# Tuning a nanobody against an entomopoxvirus N1R/p28-like protein

The target, an N1R/p28-like protein from Entomopoxvirinae, or possibly one domain of it: MRIENINEDFTKSDLKYSIITFVSSDFIMCKDTFLMYIKKKYNSIKELKKQKKKSGEVAYINKNNKYIFYIIIADYIENNVNILNILKAICDLKKLIEYLKITDIMSSRLHINNVYKDTKIIYDYFKEIMPDNLNLYLLS

The starting binder, a 116-residue nanobody: QVQLVESGGGLVQPRGSLRLSCAASGFTFSIYFMSWYRQAPGKEREMVSTILQSGKTINYSDSVKGRFTISRDNAKNTVYLHMNSLKPEDTAVYYCNAFYGGNEPWGQGTQVTVSS

Predicted starting complex, target first:
């Protein structure tokens, strides 16, 4: 996999690729500006809750073959994040990416950096298990 | 048949060492990340260490960091836990765990007892 930093504000991006986000299963997003922006743009909380995904799993929506992935890392927004649940959810994401034949994904660098106290393990796991032809674009 | 079998547990003195092994069969070992968990009497099961598929990325709980070393041999379908500087607090049943895409097999566990 390749990871590329894009020097562009996510509020000004056309968001043309599939999107990954990290969330709690209660889908409370008020503490993260990227999540609030994605919530406003796609407004799919009812659909996501019907999927009944838990920590360690991935929920997603499909908008005309553009996928918004919600990587569930905790059961509630106030819970401490368990690194194993992050790793399990990323593994679940890998299966979806391969099944859906996705080659390009995007997210916010600041959003990902706020997921866990040690972000290196998150990026290392992405690089270790994701397909070699997958591109991740990180917006500001 | 999917199977994880732990071995190498036993009774050891404080500051002693043990090497646990977990042999895997019935699945493609190399695509799974592997973990060791432990459960002391009256406590919840807790993660001890995790090793990713290639063996290059490793995570330890704070309670064992610097004392325990996890490794894997994908050719032998085996994960190891080298436990050094053992303390009475390390007394627990140690479980091998594997994970890939919703599949999470567990071993039966091996008892480690550190006598005080």
């Amino acid at each position: 996999m390749r990871i590329e930093n894009i020097n562009e504000d996510f509020t000004k991006s056309d968001l043309k690729y599939s999107i990954i986000t990290f969330v709690s299963s209660d889908f409370i997003m008020c503490k993260d500006t990227f999540l609030m922006y994605i919530k406003k743009k796609y407004n799919s909380i009812k659909e996501l809750k019907k999927q009944k995904k838990k920590s360690g799993e991935v929920a997603y929506i499909n908008k005309n073959n553009k996928y918004i992935f919600y990587i569930i890392i905790a059961d509630y927004i106030e819970n401490n994040v368990n690194i194993l649940n992050i790793l399990k959810a990323i593994c679940d994401l890998k299966k979806l990416i391969e099944y859906l034949k996705i080659t390009d994904i995007m997210s916010s660098r600041l959003h990902i950096n706020n997921v866990y106290k040690d972000t290196k393990i998150i990026y290392d796991y992405f690089k270790e298990i994701m397909p070699d032809n997958l591109n991740l674009y990180l917006l500001s | 048949q999917v199977q994880l079998v732990e071995s190498g547990g036993g009774l050891v003195q404080p500051r002693g060492s043990l090497r646990l092994s977990c042999a895997a069969s019935g699945f493609t070992f190399s695509i799974y990340f592997m973990s060791w968990y432990r459960q002391a009497p009256g406590k919840e099961r807790e993660m001890v260490s995790t090793i990713l598929q290639s063996g290059k990325t490793i995570n330890y709980s704070d309670s064992v960091k610097g004392r325990f070393t996890i490794s894997r041999d994908n050719a032998k379908n085996t994960v190891y836990l080298h436990m050094n500087s053992l303390k009475p607090e390390d007394t627990a049943v140690y479980y091998c765990n594997a994970f890939y895409g919703g599949n999470e097999p567990w071993g039966q566990g091996t008892q480690v007892t550190v006598s005080s």

The site is mostly helical. It combines the target's nonpolar I83, L84, L87, C91, I121, Y125 and I129 with charged residues such as K88, K95, D124 and E128. The nanobody meets it with all three CDR loops and part of its framework. Numbering is sequential along each chain, with no antibody scheme.

All structures and outcomes here are model predictions, untested by experiment. Each mutant is built from, and compared with, the best design so far, called the parent.

## 1. T50H+L52F+T57D+N59D

In CDR2, T50 rests on target L84, L52 on Y125 and E128, and N59 on I121, while T57 hydrogen-bonds to E128. What happens when two rings and two acids replace them?

The mutant ranks far lower and cannot be placed reliably. The rings may crowd the interface, and D57 may repel target E128.

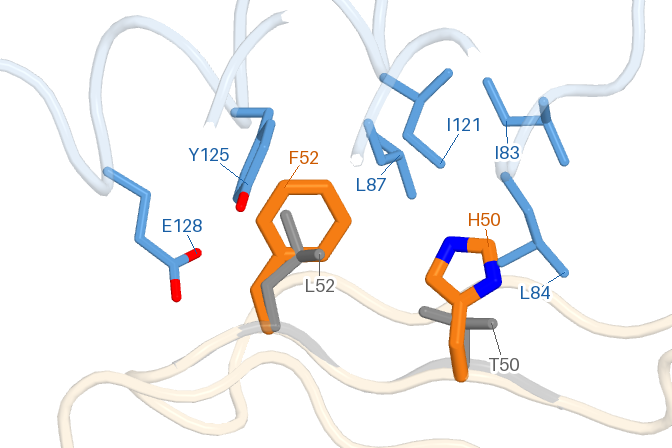
L52F and T50H on the parent's pose near target L84, Y125 and E128, with old side chains gray, new ones orange and target residues blue. Each close-up shows one of several predicted models, with close polar atoms joined by dashes; the text goes by what most predictions agree on, which may be fewer bonds.

## 2. F33V+L52K+F99E+G101Y

F33 in CDR1 lies against target L87 and K88, F99 in CDR3 against K88 and C91, and L52 against Y125 and E128. The backbone of G101 bonds to K95. Can charges at 52 and 99, a smaller 33 and a larger 101 serve instead?

Predicted binding is much weaker, with no dependable pose. Although the new charges complement target E128 and K88, they probably cannot replace the nonpolar packing.

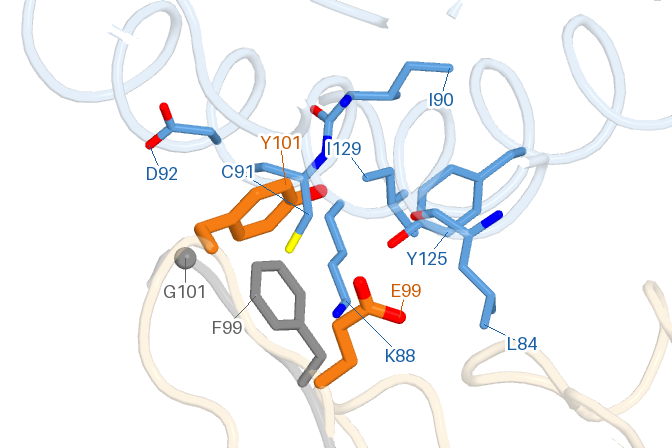
G101Y and F99E on the parent's pose, near target K88, C91 and D92.

## 3. K56T+N59V

In CDR2, K56 has no steady partner and N59 touches target I121. How do two β-branched residues fare here?

The modelled interaction gets much stronger, and this mutant becomes the parent. V59 packs against target I83, T56 grazes E128, and L52 gains L87, although T57 loses its bond to E128. Valine plausibly suits this nonpolar patch better than an amide, but K56T may also contribute.

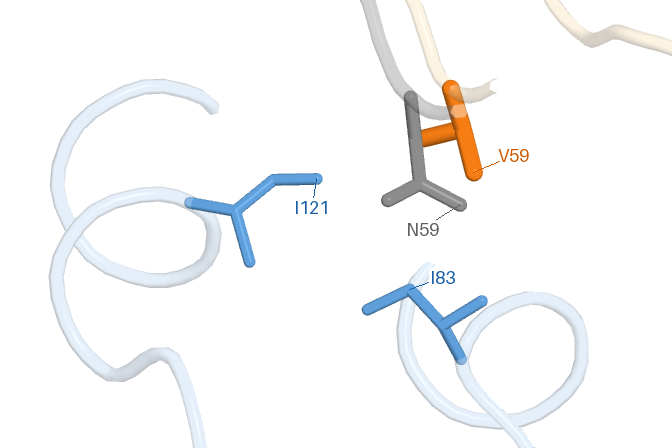
N59V with target I83 and I121.

## 4. F33Y+L52M+Y100P+G101R

F33 now covers target L87, K88 and C91, and L52 covers L87 and Y125. Y100 leans on K94 and K95, and G101 bonds to K95. Can all three loops change at once?

This mutant is a far poorer predicted binder, and its placement is uncertain. Proline may distort CDR3, and R101 brings positive charge toward target K95.

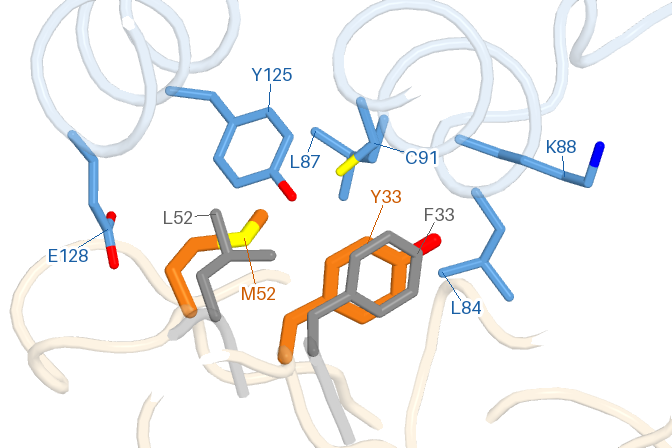
F33Y and L52M near target L87, C91 and Y125.

## 5. T57I+F99V+Y100F

T57 touches target I121, F99 touches K88 and C91, and Y100 touches K94 and K95. What do three nonpolar replacements do?

The ranking is essentially unchanged, so the parent stays. I57 adds target D124 and F100 adds C91, which V99 gives up. Gains and losses may cancel, and the hydroxyl of Y100 appears dispensable.

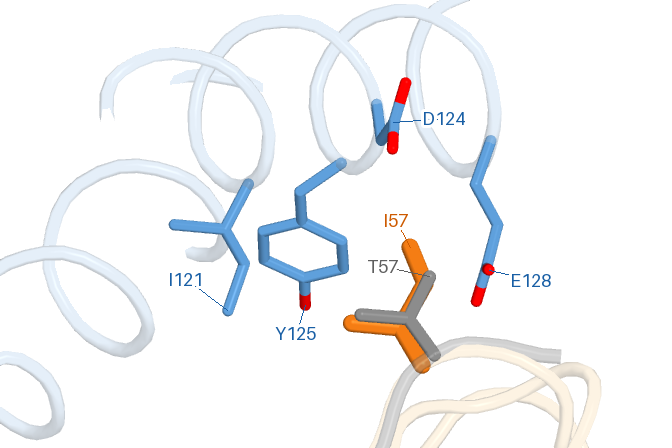
T57I with target I121, D124 and E128.

## 6. Q53K+G102R

Q53 in CDR2 packs against and hydrogen-bonds to target Y125, and its backbone bonds to E128. G102 in CDR3 has no stable contact. Does added positive charge suit these places?

The pair is expected to reduce affinity sharply. K53 engages target E128, but R102 sits near the like-charged K95, and G101 loses its bond to that lysine. Repulsion there is a plausible cause.

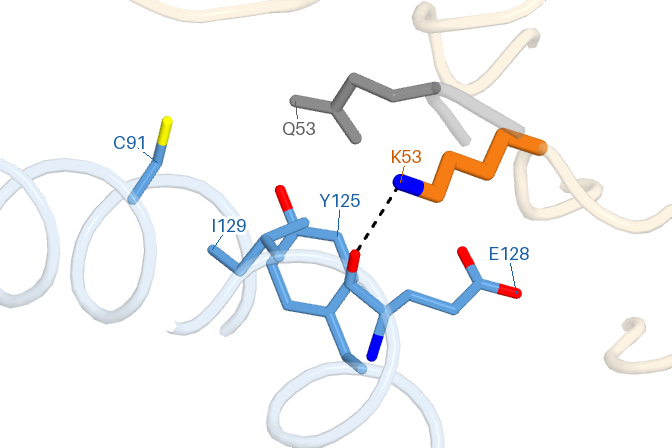
Q53K with target Y125, E128 and I129.

## 7. T50K+E104Y

T50 sits on target L84, and E104 in CDR3 forms a salt bridge with K88. What follows from lysine at the first and tyrosine at the second?

The mutant ranks far lower, with no trustworthy pose. It removes a charge pair and puts a charge beside a leucine, either of which could be costly.

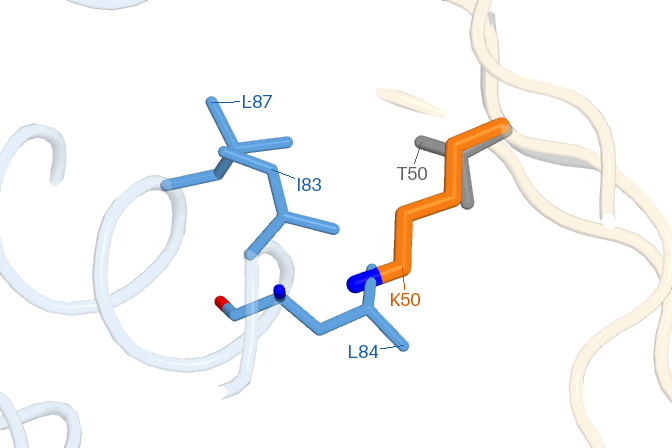
T50K on the parent's pose, near target I83, L84 and L87.

## 8. Q53K+S54G+N103R

Q53 bonds to target Y125 and E128, and S54 holds E128 through both side chain and backbone. N103 in CDR3 has no steady partner. How does K53 fare in this company?

The mutant is predicted to bind more tightly and becomes the parent. K53 bonds to and packs against target E128, G54 keeps the backbone bond, and T57 gains a hydrogen bond to D124. R103 makes no lasting contact. Since K53 is tolerated here, G102R looks the likelier problem in mutant 6.

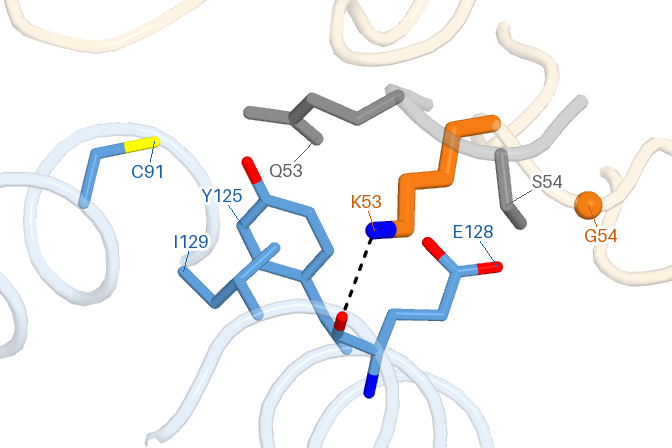
Q53K and S54G with target Y125, E128 and I129.

## 9. G54A+Y100A

The backbone of G54 bonds to target E128, and Y100 packs against C91. Will alanine do at both?

The modelled interaction gets much weaker. A54 keeps the bond, A100 only brushes target C91, and L52 loses L87. Reduced packing may matter, but these modest changes do not clearly explain so large a drop.

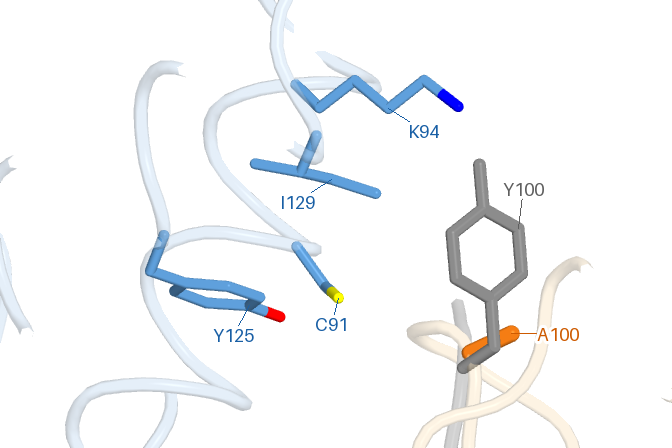
Y100A with target C91, K94 and Y125.

## 10. L52V+G54F+F99Y+Y100P

L52 spans target L87, Y125 and E128, and G54 bonds to E128. F99 and Y100 share C91, with F99 also on K88. What if both loops are reshaped?

The result is a much poorer predicted binder with no settled pose. Valine may be too short at 52, and proline may again strain CDR3.

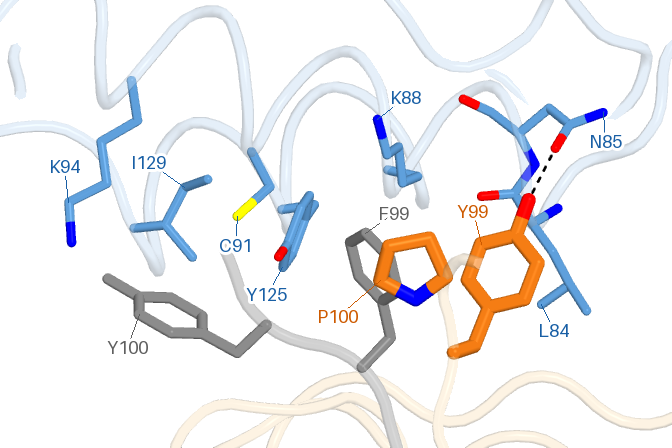
F99Y and Y100P near target K88, C91 and K94.

## 11. L52W+G54S+T57P+Y100D

L52, G54 and Y100 have the contacts just described, while T57 touches target I121 and bonds to D124. Is there room for tryptophan and proline in CDR2, alongside a serine and a CDR3 acid?

This mutant ranks far lower and has no reliable placement. Tryptophan may overfill its space, and proline cannot supply threonine's hydrogen bond.

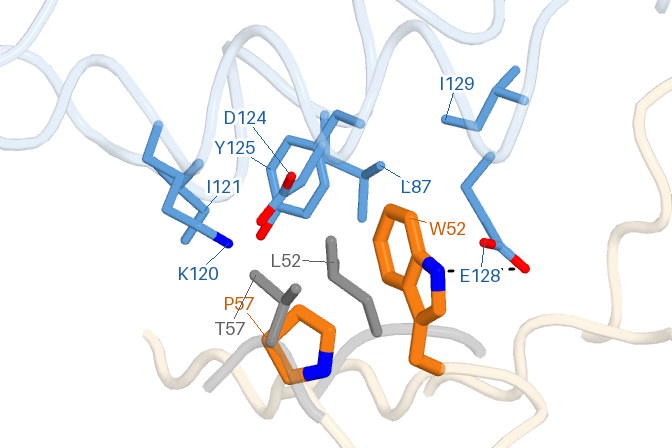
L52W and T57P near target I121, D124, Y125 and E128.

## 12. V59P+G101I

V59 lies between target I83 and I121, and G101 bonds to K95 through its backbone. How do two more constrained residues behave?

Expected affinity falls steeply, and the pose is uncertain. Proline could disrupt the strand at 59, while isoleucine may forbid a backbone shape that glycine allows.

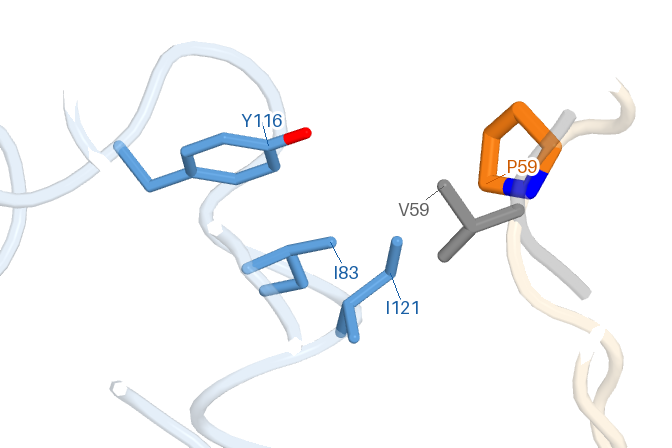
V59P near target I83, Y116 and I121.

## 13. F33L+S35L+G54S+G102R

F33 packs against target L87 and Y125, and G54 bonds to E128. S35 and G102 only skim L84 and K95, respectively. What do two CDR1 leucines, a serine and an arginine bring?

Binding is predicted to be far weaker, and no convincing pose emerges. Losing the ring at 33, crowding at 35 and placing arginine near target K95 are all possible causes.

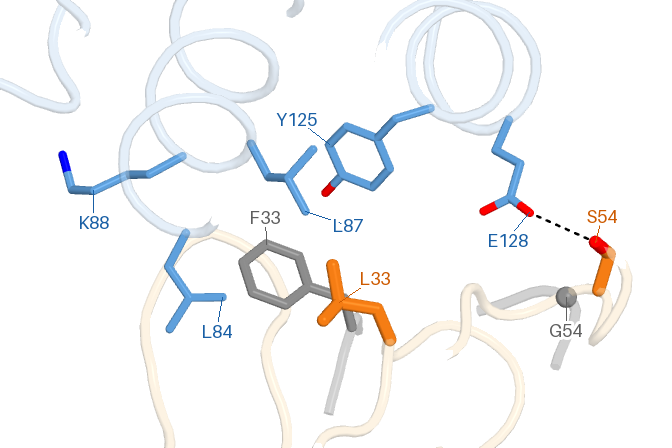
F33L and G54S near target L87, Y125 and E128.

## 14. T50I+L52R+K53V+G101E

T50 touches target L84, L52 touches L87, Y125 and E128, K53 bonds to E128, and G101 bonds to K95. Can arginine and glutamate exploit the nearby charges?

The mutant ranks far lower, without a credible pose. R52 may bury its charge among nonpolar residues, offsetting any attraction to target E128.

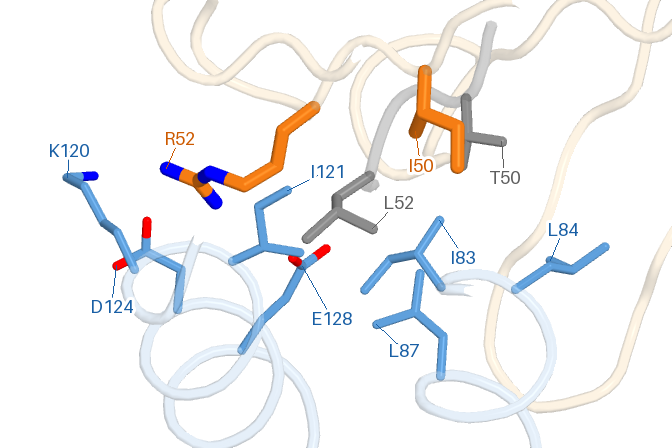
L52R and T50I near target L84, L87, D124 and E128.

## 15. G54S+N97M+Y100D+G102V

G54 bonds to target E128. In CDR3, N97 has no steady contact, Y100 packs against C91, and G102 grazes K95. What comes of restoring serine while remodelling CDR3?

The modelled interaction gets stronger, making this the parent. S54 hydrogen-bonds to target E128 and M97 brushes L84, while D100 and V102 have no stable partners. Binder Y32 now packs against target C91, Y125 and I129, as Y37, M47 and T50 leave L84.

The new aromatic contact may compensate for losing Y100, though no single mutation can be credited. G54S and Y100D also occur in mutant 11, so their setting evidently matters.

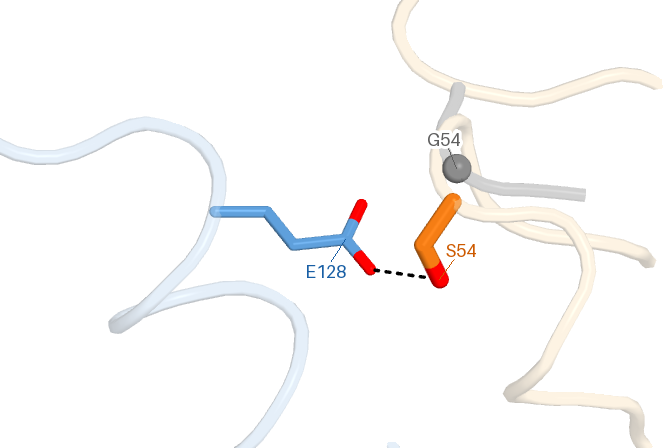
G54S with target E128.

## 16. F33Y+V59F

F33 rests on target L84, L87 and Y125, and V59 on D118 and I121. Can either position take more bulk?

The pair is expected to reduce affinity greatly. The pose shifts, with Y33 on target L87 and C91 and F59 on I83. Binder Y32 loses its packing, and K53 approaches the like-charged target K94. The larger side chains probably push the nanobody out of register.

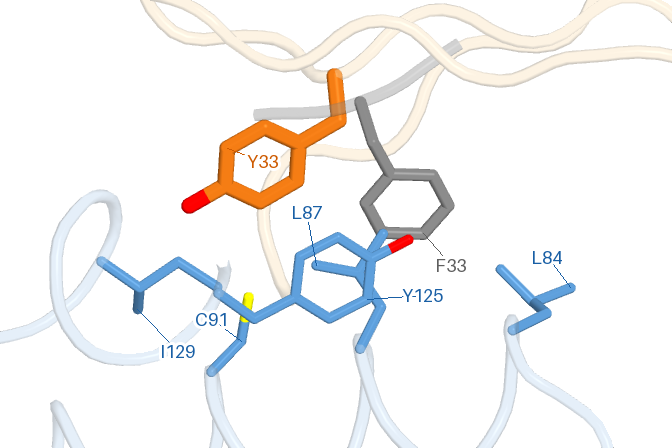
F33Y with target L84, L87, C91 and Y125.

## 17. L52F+V102N

L52 contacts target I121, D124, Y125 and E128, while V102 has no steady partner. What do a ring and an amide offer?

They give a far poorer predicted binder. N102 hydrogen-bonds to target K95, but F52 lacks the I121 contact and Y32 loses its hold as F33 reaches I129. The new bond apparently cannot pay for the rearranged packing.

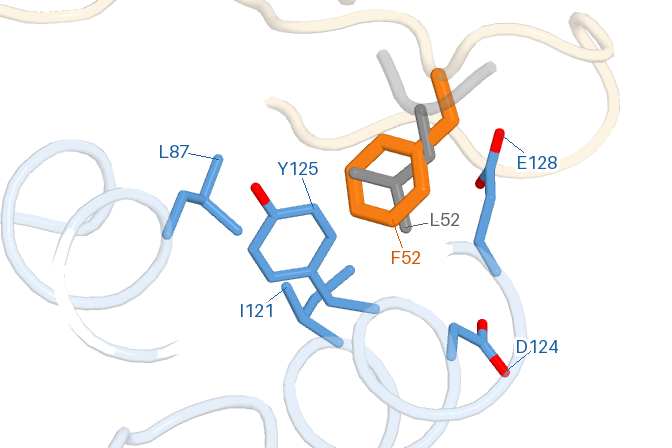
L52F with target I121, D124, Y125 and E128.

## 18. K53Q+V59N+V102K

The backbone of K53 bonds to target E128, V59 touches D118 and I121, and V102 has no lasting contact. What happens when 53 and 59 revert and 102 becomes lysine?

The mutant ranks far lower. Q53 keeps the backbone bond and N59 gains a bond to target D118, but K102 grazes K95 and Y32 again loses its packing. That loss, shared with mutants 16 and 17, may explain the drop.

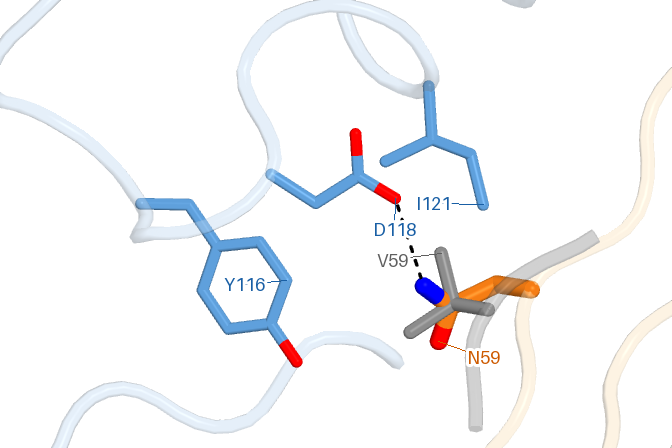
V59N with target Y116, D118 and I121.

## What the predictions favor

The best design is mutant 15, which ranks far higher than the start and has a confidently modelled interface. It carries Q53K, K56T, N59V, N97M, Y100D, G102V and N103R, with serine restored at 54.

Its sequence: QVQLVESGGGLVQPRGSLRLSCAASGFTFSIYFMSWYRQAPGKEREMVSTILKSGTTIVYSDSVKGRFTISRDNAKNTVYLHMNSLKPEDTAVYYCMAFDGVREPWGQGTQVTVSS

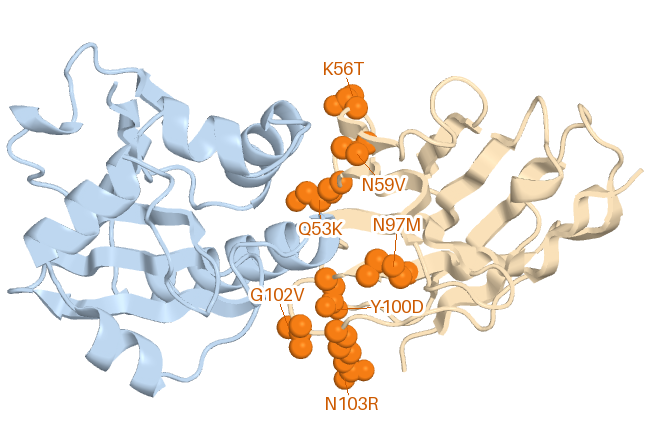
The final complex, with the target pale blue, the binder pale orange and side chains that differ from the start as orange spheres.

The predictions favor a snug nonpolar center. Aromatic Y32 and F33 cover target L84, L87, C91, Y125 and I129, leucine at 52 fits against I121 and Y125, and valine at 59 meets I121. F99 lies on target K88 and C91, though valine is tolerated there in one combination.

Around this center, they favor matched polar partners: binder K53 and S54 bonding to target E128, T57 to D124 and the G101 backbone to K95, with salt bridges from D62 to K117 and from E104 to K88. Position 100 need not be aromatic when Y32 covers target C91.

The changes to avoid are replacing F33, L52 or G101, putting proline in the binding loops, placing positive charge at 102 near target K95, and dislodging Y32. Because every mutant combines several mutations, these are patterns across the predictions and do not establish the effect of any single residue.